# Substitutions in a minibinder against 6-carboxy-5,6,7,8-tetrahydropterin synthase

The target was 6-carboxy-5,6,7,8-tetrahydropterin synthase from Planctomycetota.

Target sequence: MSVYEATVERSFRAGHALSLAGGGVEDPHEHTWYVTASFRSEGLQEPMGVVIDFIEADRALEAVAGGFDGTDLNASPAFAGVSPSAERVAERIAIELDRRLDAGGRLYCVTVTEAPGCRAAFYPARA

Starting binder sequence: MSYEEYLLEVLSDEELARFYELRIESAERMFRRARRRGDEELAREYRERLRYLRRQYRRVLRRMQ

This is the structural model for those sequences.
Amino acid sequence: MSVYEATVERSFRAGHALSLAGGGVEDPHEHTWYVTASFRSEGLQEPMGVVIDFIEADRALEAVAGGFDGTDLNASPAFAGVSPSAERVAERIAIELDRRLDAGGRLYCVTVTEAPGCRAAFYPARA
Amino acid sequence: MSYEEYLLEVLSDEELARFYELRIESAERMFRRARRRGDEELAREYRERLRYLRRQYRRVLRRMQ
């Protein structure tokens, strides 16, 4: 079956530190997170003929990214008791997008780029 | 130029009216959903969004008269 895909992208700056295998924690560091949200559907929403309204999807992603911007992810309640890895950041963003946006199950994945060539993605179960 | 700014330049008033109608319908659904879930912060955000969208919609309708 053929599918359509639409994508919106935003970035934010936030710090994080991950737990090390030896039981320690790496030194905290801040960097830019690039976030992509992809939406998929076999059909298009008429009359605009779109998978998702880009304006609404972009606004929702901007709101989610804005909530992280300028923060220390280790101090965030969203990651209480866990290392705020790129995988967990992607998952949290997907949860927040589902809350904020009327996507009707069309959110296919959230991908975060932590550094050039280093990406993690979360695929919601209902995608 | 943003996607929204681009649309404001290229769409006819009839197309813009329908564009705002669809966005109002979506925002109303999200407002009701936020209220059902007890998400008061999101409900306030969508109430403000609806005020903005309805204002823009009325401006378009006035230009069409």
């Amino acid at each position: 079956m053929s599918v359509y895909e639409a994508t919106v992208e935003r970035s934010f700056r936030a710090g994080h530190a991950l737990s090390l295998a030896g039981g320690g924690v790496e030194d905290p560091h801040e960097h830019t997170w690039y976030v992509t949200a992809s939406f998929r559907s076999e059909g298009l929403q008429e009359p605009m003929g779109v998978v998702i309204d880009f304006i609404e999807a972009d606004r929702a992603l901007e709101a989610v990214a804005g909530g992280f911007d300028g923060t220390d992810l280790n101090a965030s309640p969203a990651f209480a008791g866990v290392s705020p890895s790129a995988e967990r950041v992607a998952e949290r963003i997907a949860i927040e997008l589902d809350r904020r946006l009327d996507a009707g199950g069309r959110l296919y994945c959230v991908t975060v780029t932590e550094a050039p060539g280093c990406r993690a993605a979360f695929y919601p179960a209902r995608a | 130029m943003s996607y929204e700014e681009y649309l404001l330049e290229v769409l006819s008033d009839e197309e813009l009216a329908r564009f705002y109608e669809l966005r109002i319908e979506s925002a109303e659904r999200m407002f009701r959903r936020a209220r059902r879930r007890g998400d008061e912060e999101l409900a306030r955000e969508y109430r403000e969004r609806l005020r903005y969208l309805r204002r823009q919609y009325r401006r378009v309708l006035r230009r069409m008269q």

All structures and effects here came from computing and comparing predicted interfaces, and none was measured.

## R33I/L42Y

Binder R33, in helix 2, hydrogen-bonded to the backbone of target D98 and R99, while binder L42, in helix 3, rested against target R99 and R100. With R33I/L42Y, predicted binding was weaker, so the starting sequence remained the working design. The mutant could not be placed reliably on the target. Isoleucine cannot make arginine's side-chain hydrogen bonds, and tyrosine may have been too bulky, but their effects were not separated.

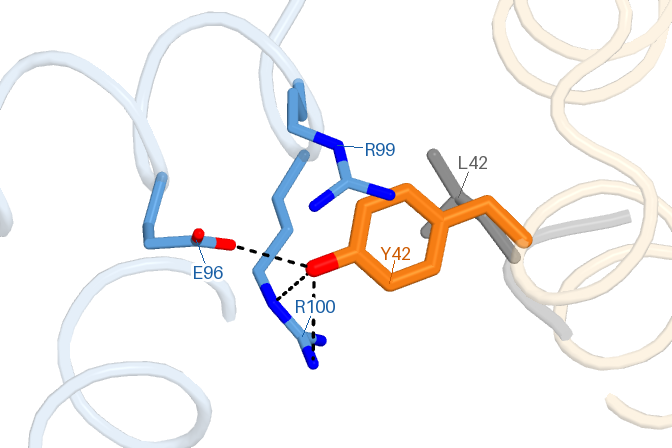
L42Y near target E96, R99 and R100, with the old side chain in gray, the new one in orange and target residues in blue. Throughout, dashed lines are the polar contacts of just the one model drawn; some don't hold up in repeat predictions, and the text doesn't count them.

## R29I/R49M

R29I/R49M replaced two binder arginines: R29 in helix 2, salt-bridged to target D102, and R49 in helix 3, which paired with target E56 but lay against the like-charged target R59. The pair was predicted to destabilize the complex greatly. No dependable pose emerged. Removing two salt bridges at once was a plausible cause, though their shares were unknown.

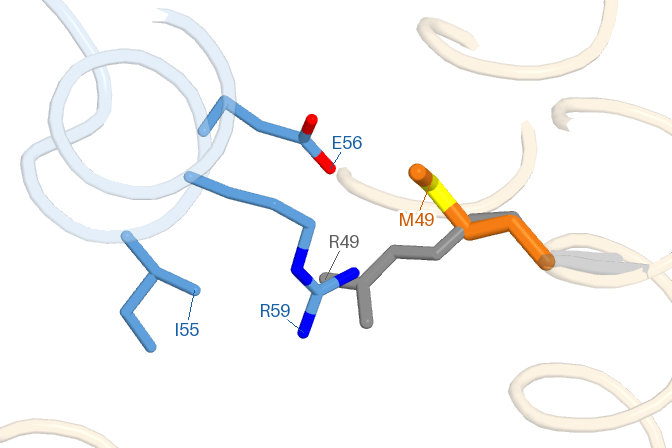
R49M beside target I55, E56 and R59.

## F19H

In helix 2, binder F19 lay against target M48 and I55. F19H left predicted binding about the same and was not kept. The histidine only grazed target M48, D53 and I55, which suggested that the phenyl ring's packing had contributed little overall.

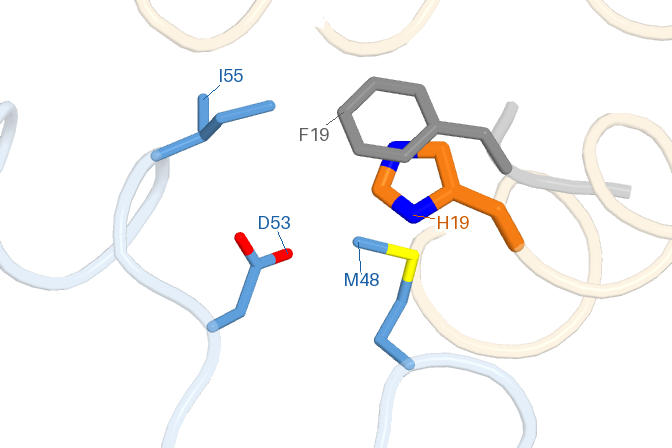
F19H with target M48, D53 and I55.

## R23N

Binder R23, in helix 2, formed salt bridges with target D53 and E56 and leaned on target I55. Predicted binding was weaker for R23N. The asparagine scarcely reached target I55, and the binder shifted: its Y3 met target D58 and its E4 traded target I55 for R59, while its M30 left target R100 and D102. The new contacts apparently did not make up for the missing charge pairs.

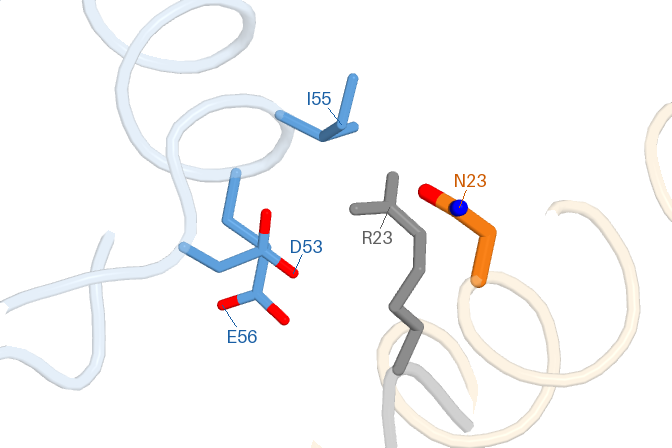
R23N with target D53, I55 and E56.

## R29Q

R29Q put a neutral amide in place of the helix 2 arginine that paired with target D102. Predicted binding was much weaker, and the mutant's position on the target was uncertain. Glutamine is polar but shorter and uncharged, so this site probably depended on arginine's charge, its reach or both.

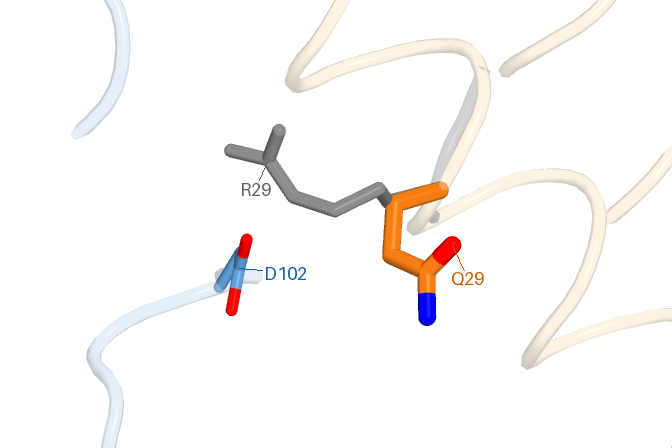
R29Q overlaid on the working design's pose, with target D102.

## Y46A/R49K

Y46A/R49K altered helix 3, where binder Y46 hydrogen-bonded to the backbone of target R100 and binder R49 contacted target E56 and R59. The mutant was predicted to destabilize the complex severely. It gave no trustworthy pose. Alanine removed both a ring and a hydrogen-bond donor, and lysine kept the charge with a different geometry; either could have mattered.

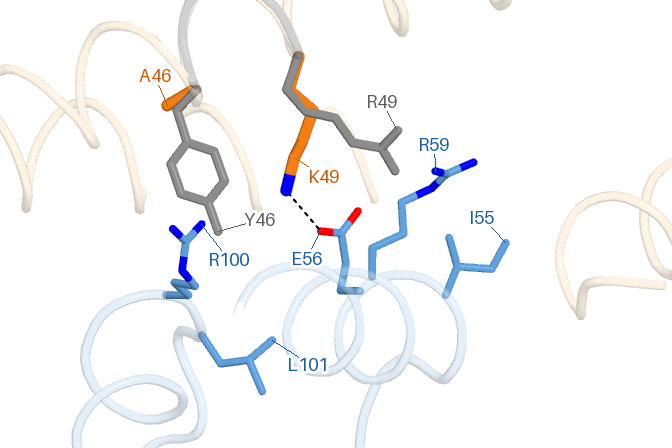
Y46A/R49K among target I55, E56, R59, R100 and L101.

## R23L

R23L placed a hydrophobic side chain in helix 2 where arginine had touched target D53, I55 and E56. It weakened predicted binding. Leucine retained the contact with target I55 but neither salt bridge; elsewhere, binder R33 gained contact with target D102 and binder M30 lost target R100. Together with R23N, this suggested that the acidic patch favored a positive partner.

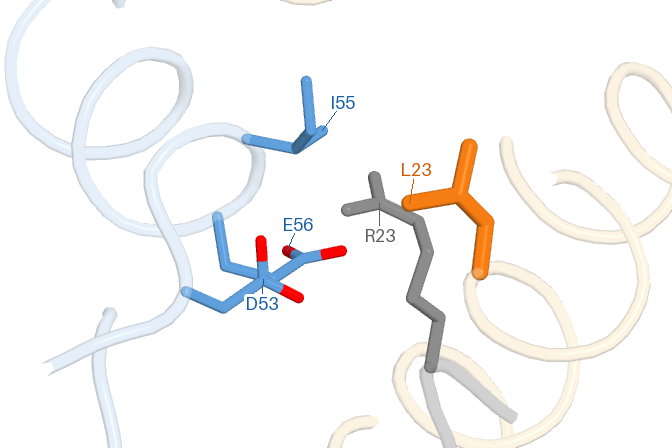
R23L beside target D53, I55 and E56.

## L42D

L42D introduced an acid into helix 3, where leucine had rested against target R99 and R100. The substitution was predicted to destabilize the complex, and no reliable pose was found. Although both target residues are positive, their side chains also offer hydrocarbon surface, which leucine probably matched better than a short carboxylate did.

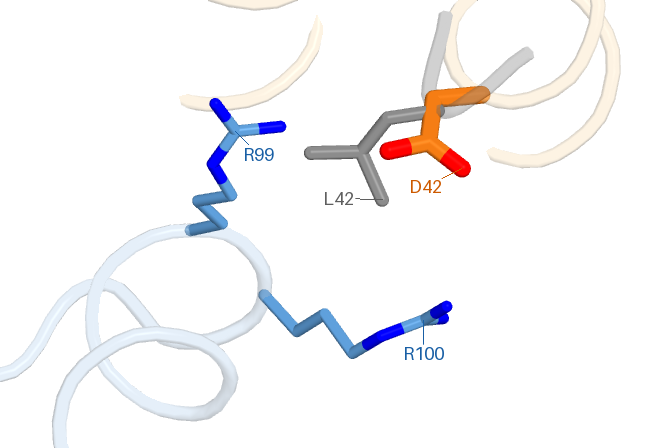
L42D with target R99 and R100.

## Y46W/R49H

Binder Y46 bonded to the backbone of target R100, and binder R49, one turn along helix 3, met target E56 and R59. Predicted binding was essentially unchanged by Y46W/R49H, which was not adopted.

The tryptophan lay against target R59, R100 and L101 and hydrogen-bonded to the backbone of target R99. The histidine touched and hydrogen-bonded to target E56 and R59. These gains may have been offset as binder M30 lost target R100 and binder R33 lost its bond to target R99. In this combination, arginine at binder position 49 was dispensable.

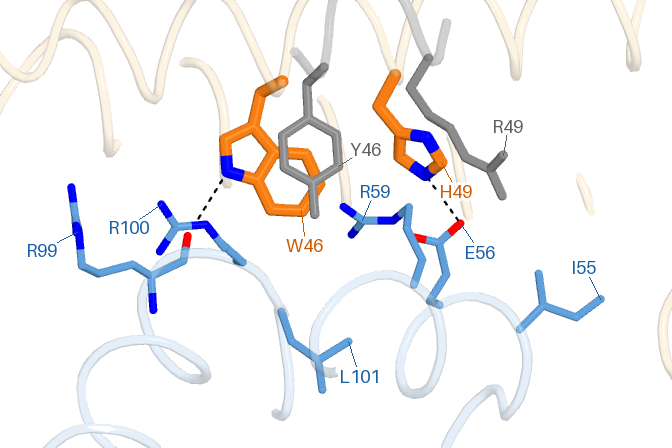
Y46W/R49H among target I55, E56, R59, R99, R100 and L101.

## F19D/L42V

F19D/L42V changed the binder's helix 2 contact with target M48 and I55 and its helix 3 contact with target R99 and R100. Predicted binding was far weaker, with no well-defined arrangement of the two chains. A charge beside hydrophobic residues and valine's shorter reach were both possible causes.

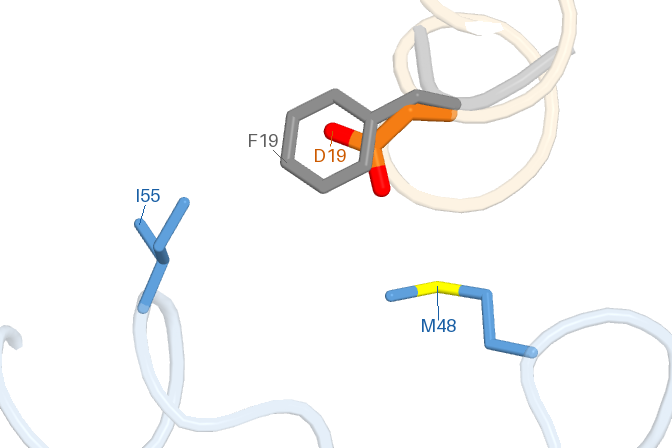
F19D overlaid on the working design's pose, with target M48 and I55.

## E4K

Binder E4, in helix 1, touched target I55. Reversing its charge with E4K made no appreciable difference to predicted binding, and glutamate stayed. Lysine touched the same target residue, so charge seemed unimportant to this contact.

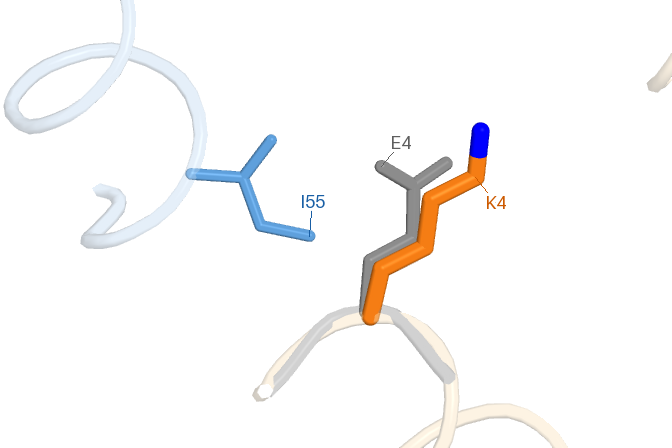
E4K beside target I55.

## R35L

Binder R35, in helix 2, had no consistent contact with the target. R35L was predicted to stabilize the complex and entered the working design. Leucine had no consistent contact either, so the contacts did not explain the gain. An effect on the binder's own helix or net charge was possible.

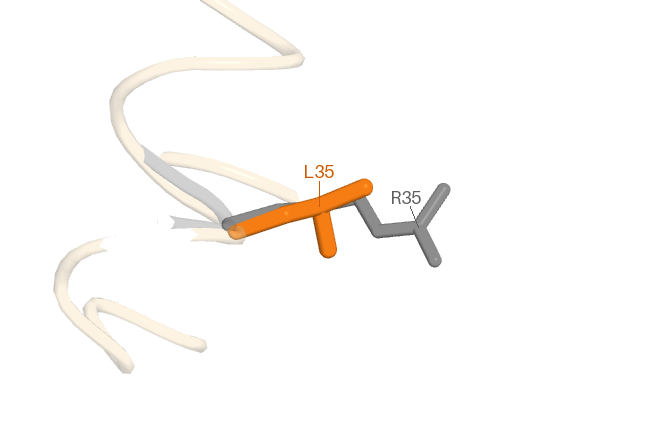
R35L, with no target residue near enough to be drawn.

## E45D

In helix 3, binder E45 formed a salt bridge with target R100. Predicted binding was stronger with E45D, which was carried forward alongside R35L. The aspartate paired with target R59 instead. Shortening the side chain by a methylene may have positioned the same charge better among the target's arginines.

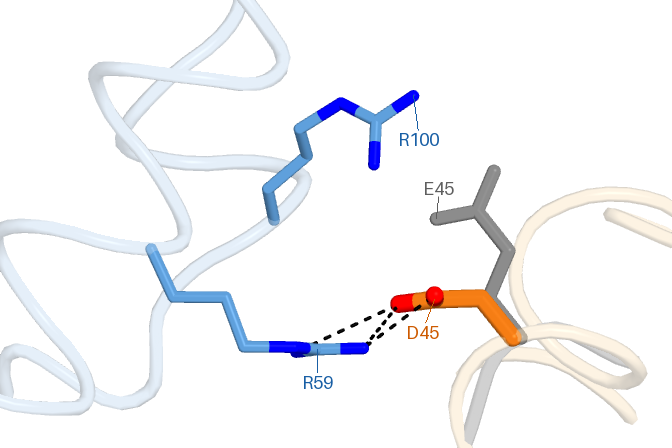
E45D with target R59 and R100.

## F19V/R49W

F19V/R49W shrank the helix 2 residue lying on target M48 and I55 and replaced the helix 3 arginine next to target E56 and R59. Predicted binding became much stronger, and both substitutions joined the working design.

The valine sat against target P47 and M48, and the tryptophan against target I55 and R59. Binder E15 gained contact with target P47, and binder D45 gained a backbone hydrogen bond with target R59. Some packing by binder E4, L11 and R23 was lost. Tryptophan plausibly replaced charge repulsion with a broad surface suited to arginine, while valine may have allowed a closer fit. Neither was introduced alone, so the gain belonged to the pair.

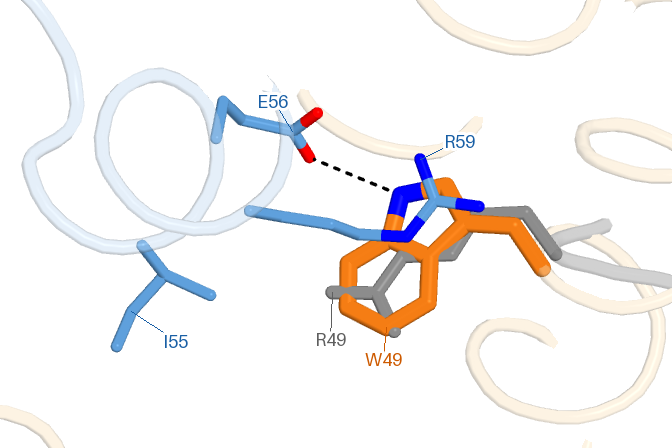
R49W with target I55, E56 and R59.

## E4V/Y46N

Binder E4 in helix 1 now only brushed target I55, while binder Y46 in helix 3 still bonded to the backbone of target R100. E4V/Y46N was predicted to destabilize the complex greatly. Valine contacted target F54 and I55, but asparagine made no lasting contact. Binder E41 also lost its salt bridges to target R99 and R100, and binder L7 left target M48. Asparagine's short reach was a likely factor, though valine could not be excluded.

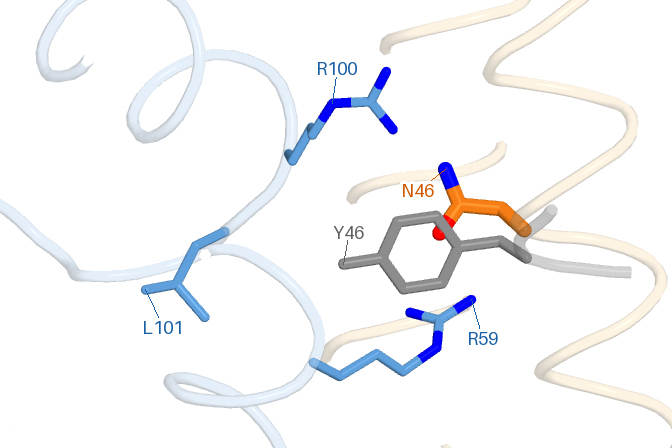
Y46N near target R59, R100 and L101.

## Y46K

Y46K exchanged the helix 3 tyrosine bonded to the backbone of target R100 for a flexible cation. Predicted binding stayed about level, and tyrosine was retained. Lysine preserved that bond despite lying near the positive target R59. Binder R23 gained packing with target E56, while binder D45 lost its backbone bond with target R59. A donor with enough reach appeared to matter more here than a ring.

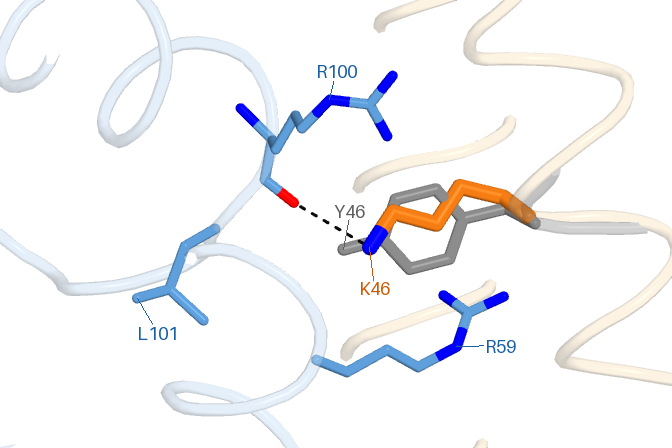
Y46K near target R59, R100 and L101.

## V19I

Binder V19, in helix 2, nestled against target P47 and M48. V19I, which added a single carbon, weakened predicted binding. Isoleucine kept only target M48; binder E15 also lost target P47, and binder S26 lost a hydrogen bond to target D102. The extra bulk may have nudged the helix out of place.

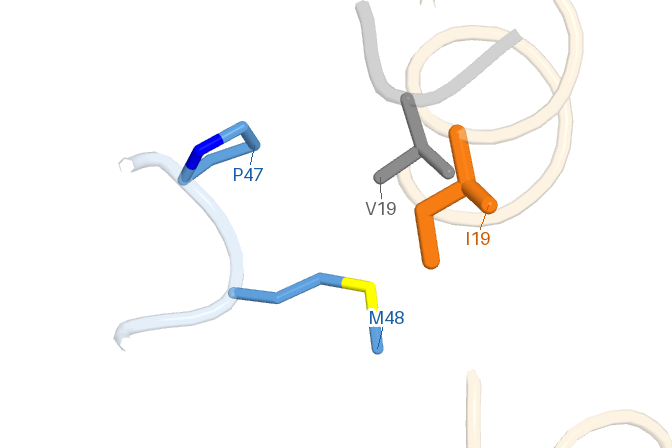
V19I with target P47 and M48.

## V19W

V19W put an indole at the same helix 2 site, where valine touched target P47 and M48. Predicted binding was far weaker. Tryptophan contacted target M48, D53 and I55 and hydrogen-bonded to D53. However, binder E15 and R18 lost target P47, which binder L22 now met, and binder R23 shifted its packing from target I55 to D53 and E56. The large ring probably made its contacts at the expense of its neighbors' fit.

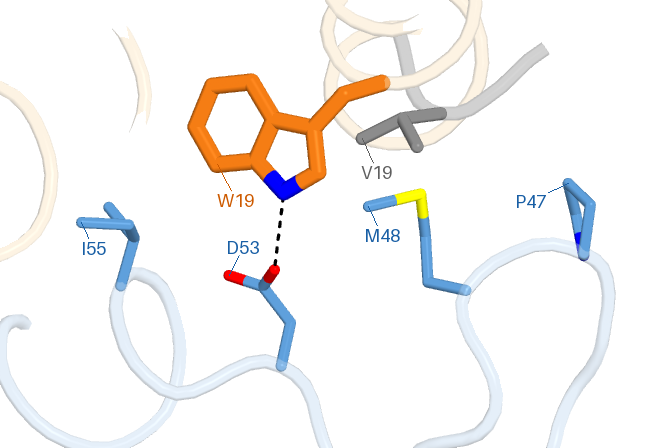
V19W among target P47, M48, D53 and I55.

## W49G

W49G removed the helix 3 side chain that covered target I55 and R59. It was predicted to destabilize the complex severely. Glycine made no persistent contact, binder E41 lost its salt bridges to target R99 and R100, and binder D45 lost its backbone bond with target R59. This supported an anchoring role for tryptophan, although glycine may also have loosened the helix.

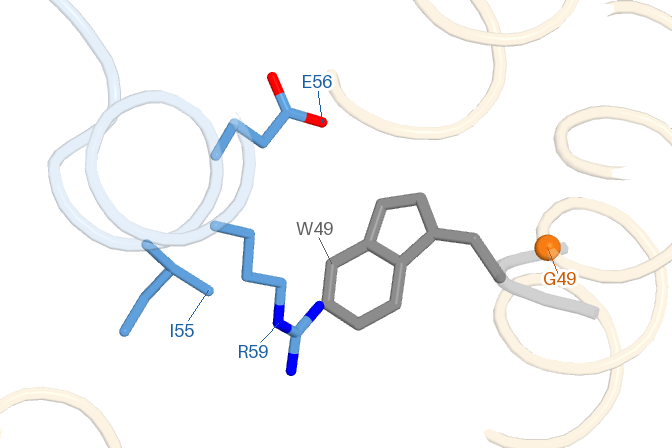
W49G with target I55, E56 and R59.

## F19V/R35L/E45D/R49W

The best design overall carried F19V/R35L/E45D/R49W. Its predicted binding was much stronger than that of the starting design, and its interface was modelled with confidence.

Final binder sequence: MSYEEYLLEVLSDEELARVYELRIESAERMFRRALRRGDEELARDYREWLRYLRRQYRRVLRRMQ

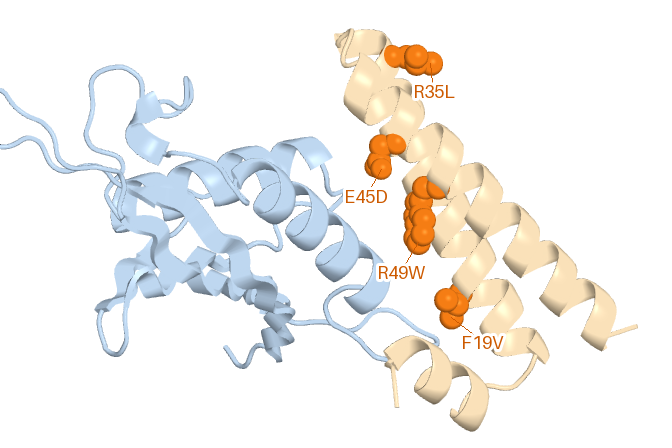
The whole final complex, with the target in pale blue, the binder in pale orange and the F19V/R35L/E45D/R49W side chains as orange spheres.

## What the predictions favored

Along binder helix 2, the predictions favored a small hydrophobic residue at position 19 against target P47 and M48, and arginines at positions 23 and 29 facing target D53 and D102, respectively. Binder M30 and R33 engaged the target stretch from D98 to D102, although neither was varied alone.

Along binder helix 3, they favored leucine at 42 against target R99 and R100, aspartate at 45 pairing with target R59 and, in the final complex, R100, and tryptophan at 49 over target I55 and R59. Binder position 46 appeared to need a hydrogen-bond donor long enough to reach the target backbone. Binder position 4 tolerated either charge, and leucine was preferred to arginine at 35 without a consistent target contact.

The changes to avoid, by these predictions, were neutralizing binder R23 or R29, placing aspartate at 42, enlarging V19 once W49 was present, and stripping away the W49 side chain. Short residues at binder position 46 were also suspect, though they appeared only in double mutants.